# An antibody Fv against a Latilactobacillus GNAT-family N-acetyltransferase

The starting design is an antibody Fv that sits over the N-terminal segment of its target, a GNAT-family N-acetyltransferase from Latilactobacillus.

Target: MFIETANLTDIGALTTLYQALTTEMHAFQPTNYQEKSSPDFFTWKMMVEDKRQTVYITRNQDQITSFCHVTTAQTSPSNLFISHQFAYVTALYVHPDYRRQGLATVLLVQARTWQSKKQLAFLELTVLGNNQSALQLYQKLGFVTQNQTLRQI

Starting design: VH: EVQLLESGGGLVQPGGSLRLSCAASGFTFSKYFMSWVRQAPGKGLEWVSSISRSGDNTYYADSVKGRFTISRDNSKNTLYLQMNSLRAEDTAVYYCARLVPDSGSVYYYMDVWGQGTTVTVSS VL: QAVLTQPASLSASPGASASLTCTLRSGISVGDSYIYWYQQKPGSPPQYLLRYKSDSNKQQGSGVPSRFSGSKDASANAGILLISGLQSEDEADYYCMIWHDQRMVFGGGTKLTVL

In silico complex, binder last:
């Protein structure tokens, strides 16, 4: 299965998929995420056109079936940290009708290739603490937990 | 009528280069992934390379990685294959094919094929 | 350790049926696979025939007669192309294809002779 790089004509469909993503994130953590939220047009334009980031998509006929946004990130400038430039996946979503067919894996492999081509130190992402399905996928792909955020309730 | 017409084949010495072209007509070229598939004399089919609609994403068989470059010019409805460092085992008929998505899966299949162009690598 | 293995040749009589096998390498389950089939007549490019995943998830190529169908033999880890009511124009090379590691991989092909 093959991937495309998104362009400006894809923003409408991507907005719909991003809104579905944030609705699922809201279902996982209702106190932290608004549902049906998406980047505005200018933010999408930067995500698609800026050379320091990219949006990979999969498509079946005219339907975008999954997407992944990966960007360049920088370690905090504090003297406490070894400085790195690295790749960060800010969003990953597979349309429900196309799940369990390896689309998330293919997109993350492409993000790893992008990280290597940009000569970035590593590939990172964040997973919601109660999203065990996503955590299991990432662990199978070789992701290892670096940090945990704990909130006192 | 959907048509694909390959050209640029010929006789070349080992280590040489050739550039194949595939002219597309009868469909909106820029809406389709495209592939090259080759067939050595008396042998089976071997997938060589594929390219996304925009040309931004390319895929190669291990046997050609680093030597072949797939590209497209959507303004000219043309697919290309630049073949460098040619070897005797690259001798084949090279087909250009249109990829269409399979509605029952996340995969593609090749629905339209050209007639092929012959590449012979011989000393 | 070829990914796909097909017998080199098969013969059958006009009006009979032919069953062409495509065996997957150990470690690749036929049950999980989408098996694509192509026909190539002498002197011509290949043509798409059909794809089989399951009886509820299959696709016939445009204009391909219903006498061409797909199935699977799970015990042999093989995809099967079934051709019933064989006609002389069915004499061709037949290739199976799967997607493996983001690549299209063809079998070696079977030459079907109709005698």
């Amino acid at each position: 299965m093959f991937i495309e790089t998104a362009n400006l004509t894809d923003i409408g469909a991507l907005t719909t998929l991003y809104q579905a993503l944030t609705t699922e994130m809201h279902a996982f953590q209702p106190t932290n995420y608004q549902e049906k939220s998406s980047p505005d047009f200018f933010t999408w334009k930067m995500m698609v056109e800026d050379k320091r980031q990219t949006v990979y998509i999969t498509r079946n006929q005219d339907q975008i079936t999954s997407f992944c946004h990966v960007t360049t990130a920088q370690t905090s400038p504090s003297n406490l940290f070894i400085s790195h430039q690295f790749a960060y996946v800010t969003a990953l979503y597979v349309h429900p009708d196309y799940r369990r067919q390896g689309l998330a894996t293919v997109l993350l492999v492409q993000a790893r290739t992008w990280q290597s081509k940009k000569q970035l130190a590593f590939l990172e992402l964040t997973v919601l603490g109660n999203n065990q399905s996503a955590l299991q996928l990432y662990q199978k792909l070789g992701f290892v937990t670096q940090n945990q955020t704990l909130r006192q309730i | 009528e959907v048509q694909l017409l390959e050209s640029g084949g010929g006789l070349v010495q080992p280590g040489g280069s050739l550039r194949l072209s595939c002219a597309a007509s009868g469909f909106t070229f820029s809406k389709y992934f495209m592939s090259w598939v080759r067939q050595a004399p008396g042998k089976g089919l071997e997938w060589v390379s594929s390219i996304s609609r925009s040309g931004d994403n390319t895929y190669y068989a291990d046997s050609v990685k680093g030597r072949f470059t797939i590209s497209r010019d959507n303004s000219k409805n043309t697919l290309y294959l630049q073949m460098n460092s040619l070897r005797a085992e690259d001798t084949a008929v090279y087909y250009c094919a249109r990829l269409v998505p399979d509605s029952g899966s996340v995969y593609y299949y090749m629905d339209v094929w050209g007639q092929g162009t012959t590449v012979t690598v011989s000393s | 350790q070829a990914v796909l293995t097909q017998p080199a040749s098969l013969s059958a009589s006009p009006g009979a049926s032919a069953s062409l096998t495509c065996t997957l390498r150990s470690g690749i389950s036929v049950g999980d696979s989408y098996i694509y089939w192509y026909q190539q007549k002498p002197g011509s490019p290949p043509q798409y025939l059909l794809r089989y995943k399951s009886d509820s998830n299959k696709q016939q190529g445009s204009g391909v007669p219903s006498r061409f169908s797909g199935s699977k033999d799970a015990s042999a880890n093989a995809g099967i192309l079934l051709i019933s009511g064989l006609q002389s124009e069915d004499e061709a090379d037949y290739y199976c294809m799967i997607w493996h590691d983001q690549r299209m991989v063809f079998g070696g092909g079977t030459k079907l002779t109709v005698l």

Every structure and verdict here comes from prediction, not from measurement. Numbering runs sequentially along each chain.

Heavy-chain Phe33, Ser50, Tyr59 and Leu99 surround target Phe2, together with light-chain Trp99 and Met104. CDR-H2 lies along target Ile3 to Thr5, while CDR-H3 reaches target Asn60 and Gln61.

## Histidine in place of heavy-chain Val106

This CDR-H3 valine rests against target Met1, Tyr98, Gln101 and Leu103. It would seem that histidine leaves predicted affinity lower, so the starting design remains the incumbent, the best so far. No reliable pose emerges; the larger, polar ring may fit poorly in the loop as it stands.

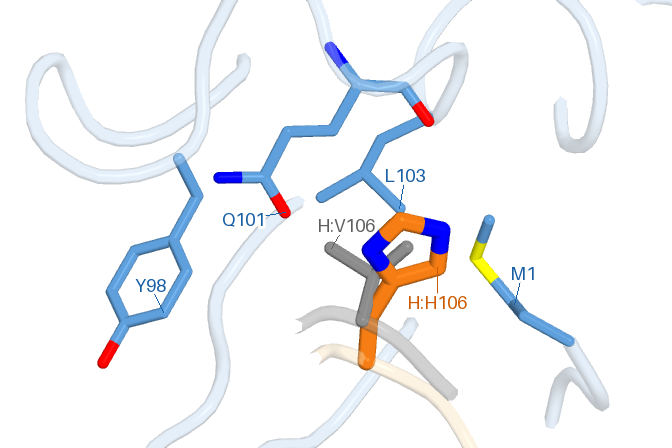
Histidine (orange) in place of heavy-chain Val106 (gray), with target Met1, Tyr98, Gln101 and Leu103 (blue). The close-ups each come from a single predicted structure, whose polar contacts are dashed; the text goes by what most predictions agree on, which may be fewer bonds.

## Proline in place of heavy-chain Tyr59

In CDR-H2, Tyr59 touches target Phe2 and hydrogen-bonds to the backbone of target Ile3. With proline, the design is predicted to bind far less readily and is dropped. Its placement is uncertain, but this version of the interface may depend on the tyrosine's contacts.

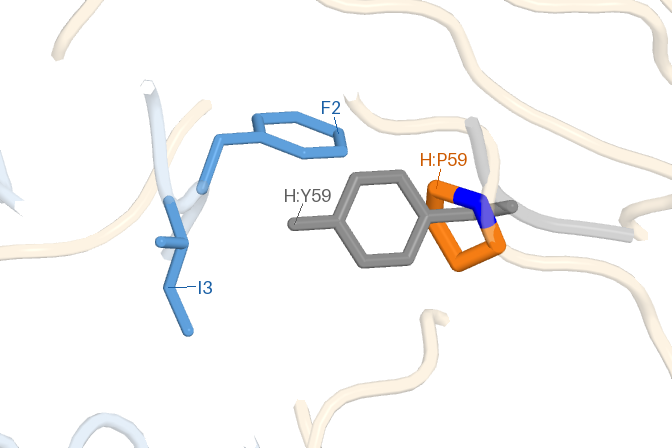
Proline in place of heavy-chain Tyr59, with target Phe2 and Ile3.

## Histidine and leucine in place of heavy-chain Phe33 and Arg53

Phe33, in CDR-H1, lies against target Phe2 and Glu4. Arg53, in CDR-H2, forms a salt bridge with that glutamate, though close to the like charge of target Arg59. The pair probably leaves the Fv binding far less tightly, as modelled, and the incumbent stays. No pose is dependable. Losing the salt bridge or the hydrophobic ring could be responsible.

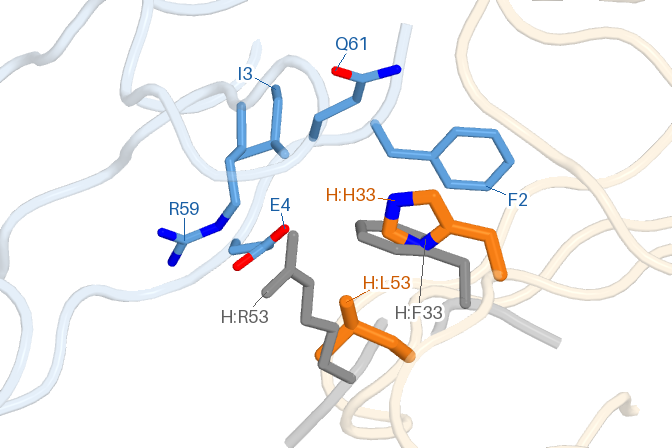
Histidine and leucine in place of heavy-chain Phe33 and Arg53, with target Phe2, Glu4 and Arg59.

## Lysine in place of heavy-chain Ser52

This CDR-H2 serine only grazes target Ile3 and Glu4. Lysine appears to leave computed affinity far below the incumbent's. The Fv cannot be placed with confidence; despite the nearby negative charge, there may be no room for a long side chain.

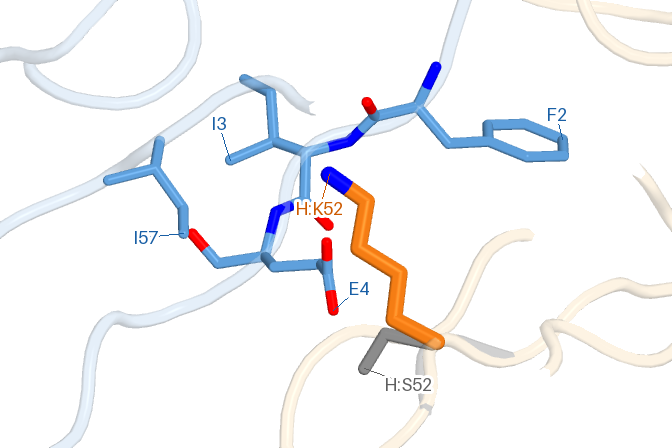
Lysine in place of heavy-chain Ser52, laid onto the earlier design's pose, with target Phe2, Ile3, Glu4 and Ile57.

## Valine and tryptophan in place of heavy-chain Phe33 and Asn57

Phe33 meets target Phe2 and Glu4, while Asn57, in CDR-H2, touches target Ile3 and Glu4 and hydrogen-bonds to target Thr5. So changed, the Fv is expected to bind much less readily than the incumbent. It has no settled pose. Valine may leave a gap, or tryptophan may crowd the target.

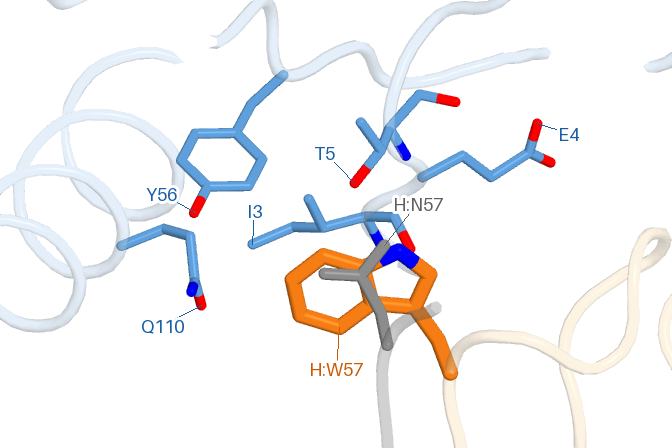
Tryptophan in place of heavy-chain Asn57, with target Ile3, Glu4, Thr5 and Tyr56.

## Tyrosine and glycine in place of heavy-chain Phe33 and Val106

These substitutions alter the ring beside target Phe2 and the valine beside target Met1 and Leu103. In all likelihood they leave modelled binding far looser, and neither is kept. Without a trustworthy pose, the added hydroxyl and glycine's missing side chain are both suspects.

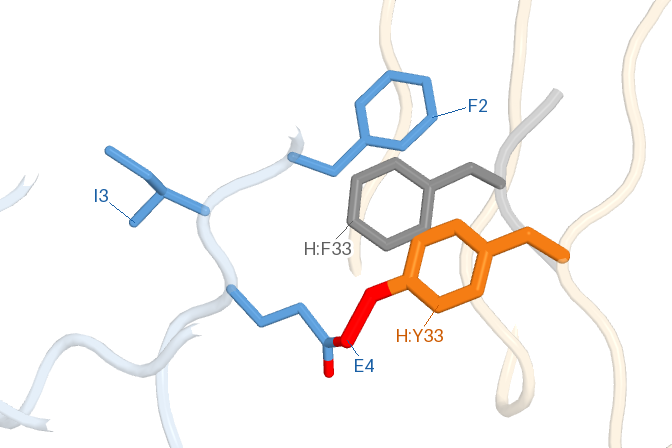
Tyrosine in place of heavy-chain Phe33, with target Phe2, Ile3 and Glu4.

## Glutamine and methionine in place of heavy-chain Arg53 and Asn57, histidine in place of light-chain Tyr34

Arg53 pairs with target Glu4, Asn57 bonds to target Thr5, and Tyr34, in CDR-L1, brushes target Gln101. Together the substitutions seem to leave predicted affinity far lower, and the incumbent stands. The pose is unresolved, though giving up CDR-H2's polar interactions is a plausible cause.

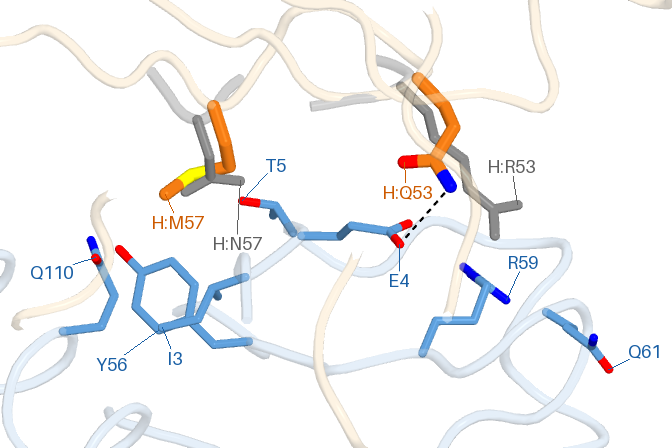
Glutamine and methionine in place of heavy-chain Arg53 and Asn57, with target Ile3, Glu4, Thr5 and Arg59.

## Glutamate in place of heavy-chain Tyr108

This CDR-H3 tyrosine hydrogen-bonds to the backbone of target Arg59. Carrying glutamate, the Fv is predicted to bind about as before, so the incumbent is retained. The glutamate only skims target Met1 and Phe2, suggesting that the lost bond matters little.

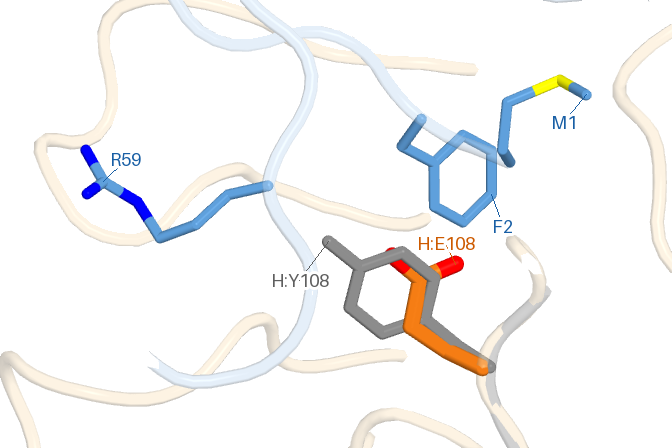
Glutamate in place of heavy-chain Tyr108, with target Met1, Phe2 and Arg59.

## Threonine and histidine in place of heavy-chain Ser105 and Val106

In CDR-H3, the backbone of Ser105 bonds to target Asn60, and Val106 contacts target Met1, Tyr98, Gln101 and Leu103. The pair probably tightens binding, by prediction, and this design becomes the incumbent.

Histidine hydrogen-bonds to target Thr65 and nestles among target Met1, Thr58, Arg59, Asn60, Tyr98 and Leu103. Heavy-chain Asn57, Ser103 and Gly104 gain hydrogen bonds, while heavy-chain Asp102 and Tyr108 lose theirs. Threonine itself makes little contact. Since histidine alone fares worse, threonine may help by shaping the loop to seat the ring.

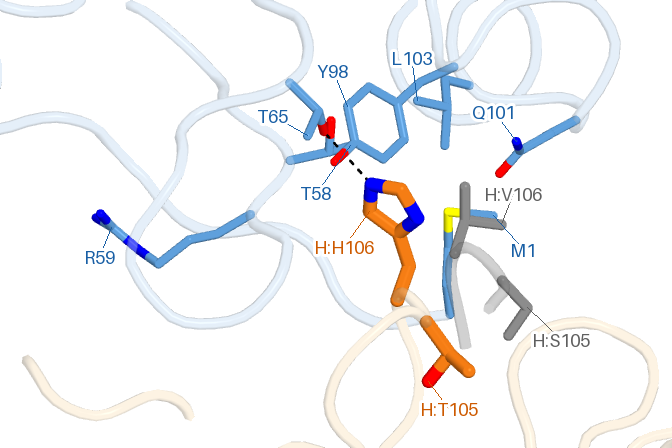
Threonine and histidine in place of heavy-chain Ser105 and Val106, with target Met1, Thr65, Tyr98 and Leu103.

## Alanine and aspartate in place of heavy-chain Leu99 and Thr105

In CDR-H3, Leu99 presses on target Phe2, and Thr105 lightly touches target Arg59 and Asn60. With both replaced, the Fv is computed to bind far less readily than the incumbent. No convincing pose results; lost hydrophobic contact or a new charge unsettling the loop could explain it.

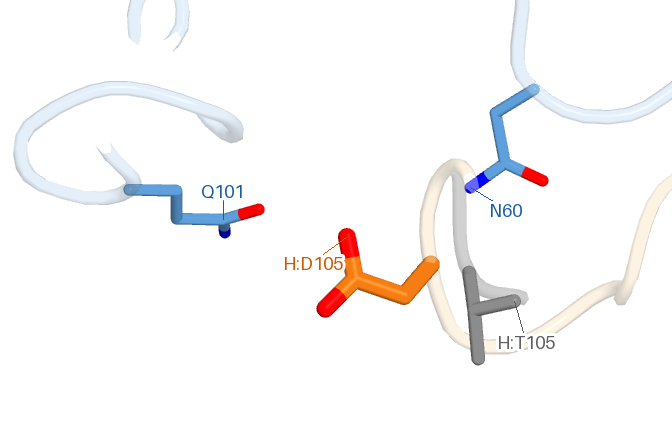
Aspartate in place of heavy-chain Thr105, with target Asn60 and Gln101.

## Leucine and asparagine in place of heavy-chain Ser103 and His106

Ser103 hydrogen-bonds to target Gln61, and His106 occupies the site around target Thr65. It would seem that these substitutions leave predicted affinity far lower, and they are discarded. Leucine touches target Gln61 without bonding. Asparagine bonds to target Thr65 and Gln101 but packs only against target Leu103, so hydrogen bonding may not make up for the ring's broad contact.

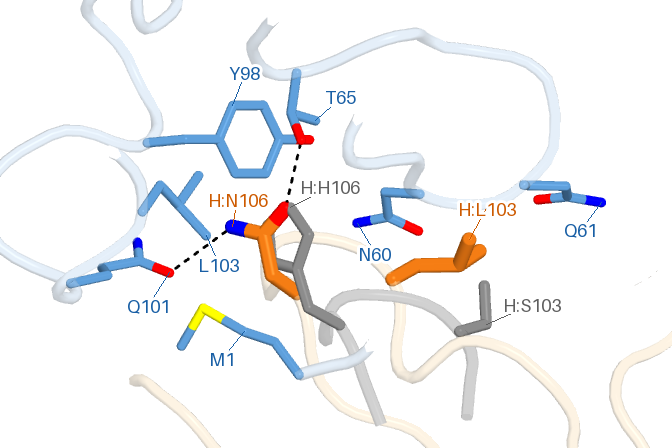
Leucine and asparagine in place of heavy-chain Ser103 and His106, with target Gln61, Thr65, Gln101 and Leu103.

## Valine in place of heavy-chain Asn57

Asn57 now bonds to both the side chain and backbone of target Thr5, and touches target Ile3 and Glu4. Valine probably leaves modelled binding tighter, and it is carried forward. It lies against target Glu4 and Tyr56, while heavy-chain Ser54 and Asp56 take over bonding to target Thr5 and heavy-chain Ser52 closes on target Glu4. A compact hydrophobic residue may let CDR-H2 settle closer.

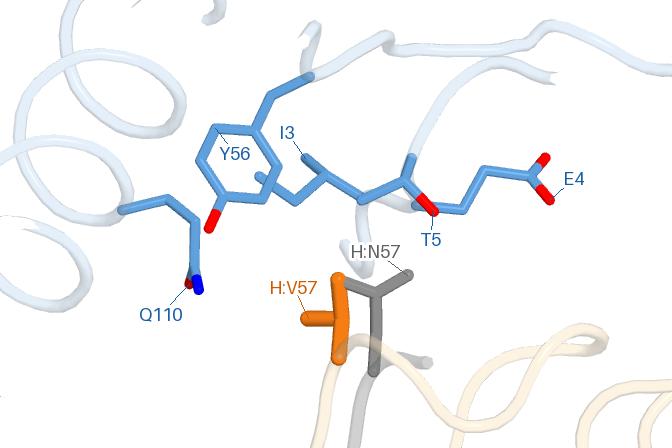
Valine in place of heavy-chain Asn57, with target Ile3, Glu4, Thr5 and Tyr56.

## Isoleucine in place of heavy-chain Val57

This substitution adds one carbon to the side chain facing target Glu4 and Tyr56. The Fv is now predicted to bind far less readily, so valine stays. Isoleucine also reaches target Ile3, but heavy-chain Ser52, Ser54 and Asp56 lose contacts with target Glu4 and Thr5. The extra bulk may prop the loop away.

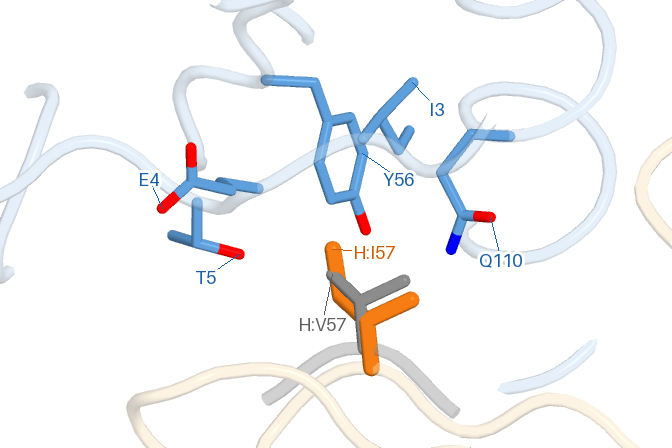
Isoleucine in place of heavy-chain Val57, with target Ile3, Glu4, Thr5 and Tyr56.

## Proline and leucine in place of heavy-chain Tyr59 and Tyr108, aspartate in place of light-chain His100

Both tyrosines now touch target Phe2, and Tyr59 bonds to the backbone of target Ile3. His100, in CDR-L3, has no lasting contact. The combination probably leaves computed binding tighter, and it becomes the incumbent.

Leucine keeps contact with target Phe2, which heavy-chain Leu99 and light-chain Met104 give up. Neither proline nor aspartate consistently touches the target. New backbone-to-backbone hydrogen bonds join heavy-chain His106 to target Phe2 and light-chain Asp101 to target Met1. This reseating of the N-terminus may explain why proline is now tolerated, but no single substitution can be credited.

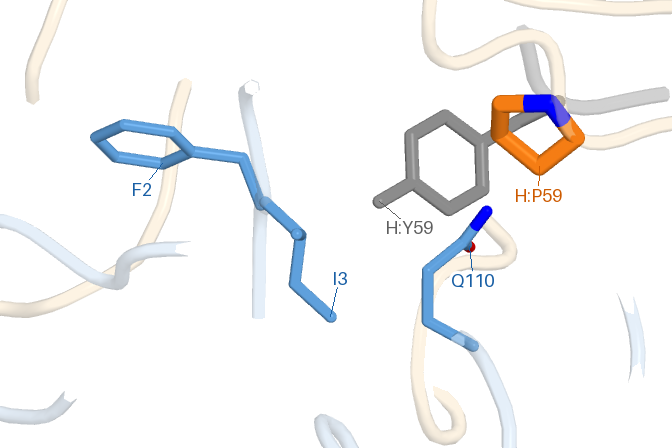
Proline in place of heavy-chain Tyr59, with target Phe2, Ile3 and Gln110.

## Serine in place of light-chain Gln102

This CDR-L3 glutamine touches target Ile3 and reaches a target helix, contacting its Val106 and hydrogen-bonding to its Gln110. Serine appears to leave predicted affinity lower than the incumbent's. It bonds to the backbone of target Met1 instead and is presumably too short to reach the helix.

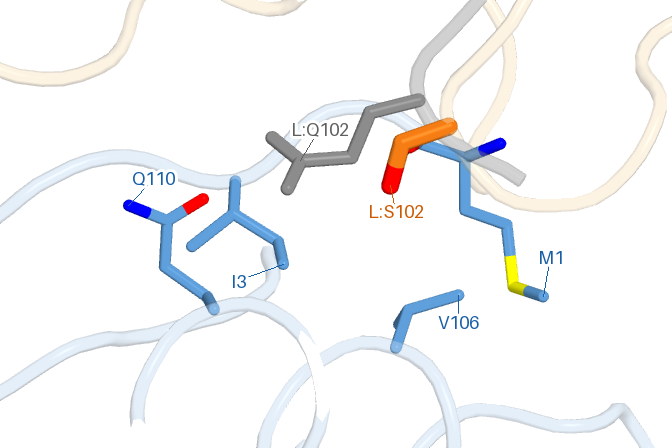
Serine in place of light-chain Gln102, with target Met1, Ile3, Val106 and Gln110.

## The final design

The best design carries heavy-chain Val57, Pro59, Thr105, His106 and Leu108 with light-chain Asp100. Its interface is confidently modelled, and it is predicted to bind far better than the start.

Final design: VH: EVQLLESGGGLVQPGGSLRLSCAASGFTFSKYFMSWVRQAPGKGLEWVSSISRSGDVTPYADSVKGRFTISRDNSKNTLYLQMNSLRAEDTAVYYCARLVPDSGTHYLYMDVWGQGTTVTVSS VL: QAVLTQPASLSASPGASASLTCTLRSGISVGDSYIYWYQQKPGSPPQYLLRYKSDSNKQQGSGVPSRFSGSKDASANAGILLISGLQSEDEADYYCMIWDDQRMVFGGGTKLTVL

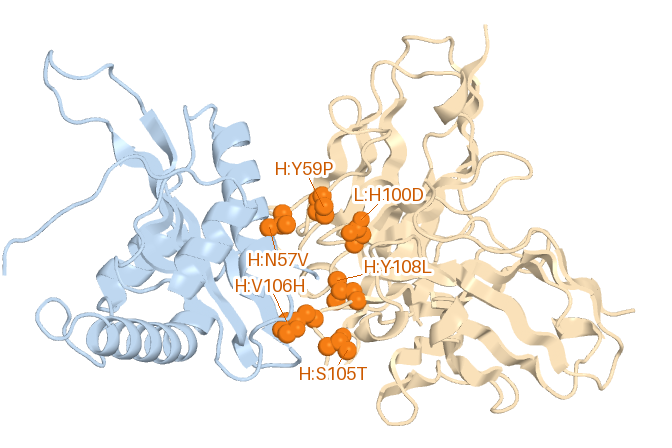
The final complex, with the target pale blue, the Fv pale orange and side chains that differ from the start as orange spheres.

## What this target wants

The predictions favor hydrophobic cover for target Phe2, supplied by heavy-chain Phe33 and Leu108 and light-chain Trp99, along with backbone hydrogen bonds to the target's N-terminus. They favor heavy-chain His106, when accompanied by Thr105, as a ring that both packs broadly and bonds to target Thr65.

In CDR-H2, the favored arrangement has heavy-chain Arg53 pairing with target Glu4, small polar residues bonding to target Thr5, and a compact valine at heavy-chain position 57. Light-chain position 102 suits a polar side chain long enough to reach target Gln110.

The predictions disfavor lysine at heavy-chain position 52 and anything bulkier than valine at 57. Replacing heavy-chain Phe33, Arg53 or Leu99 also fares badly, though each is tested only in combination. Context matters: heavy-chain His106 and Pro59 each lower predicted affinity alone, yet both belong to the most favored design.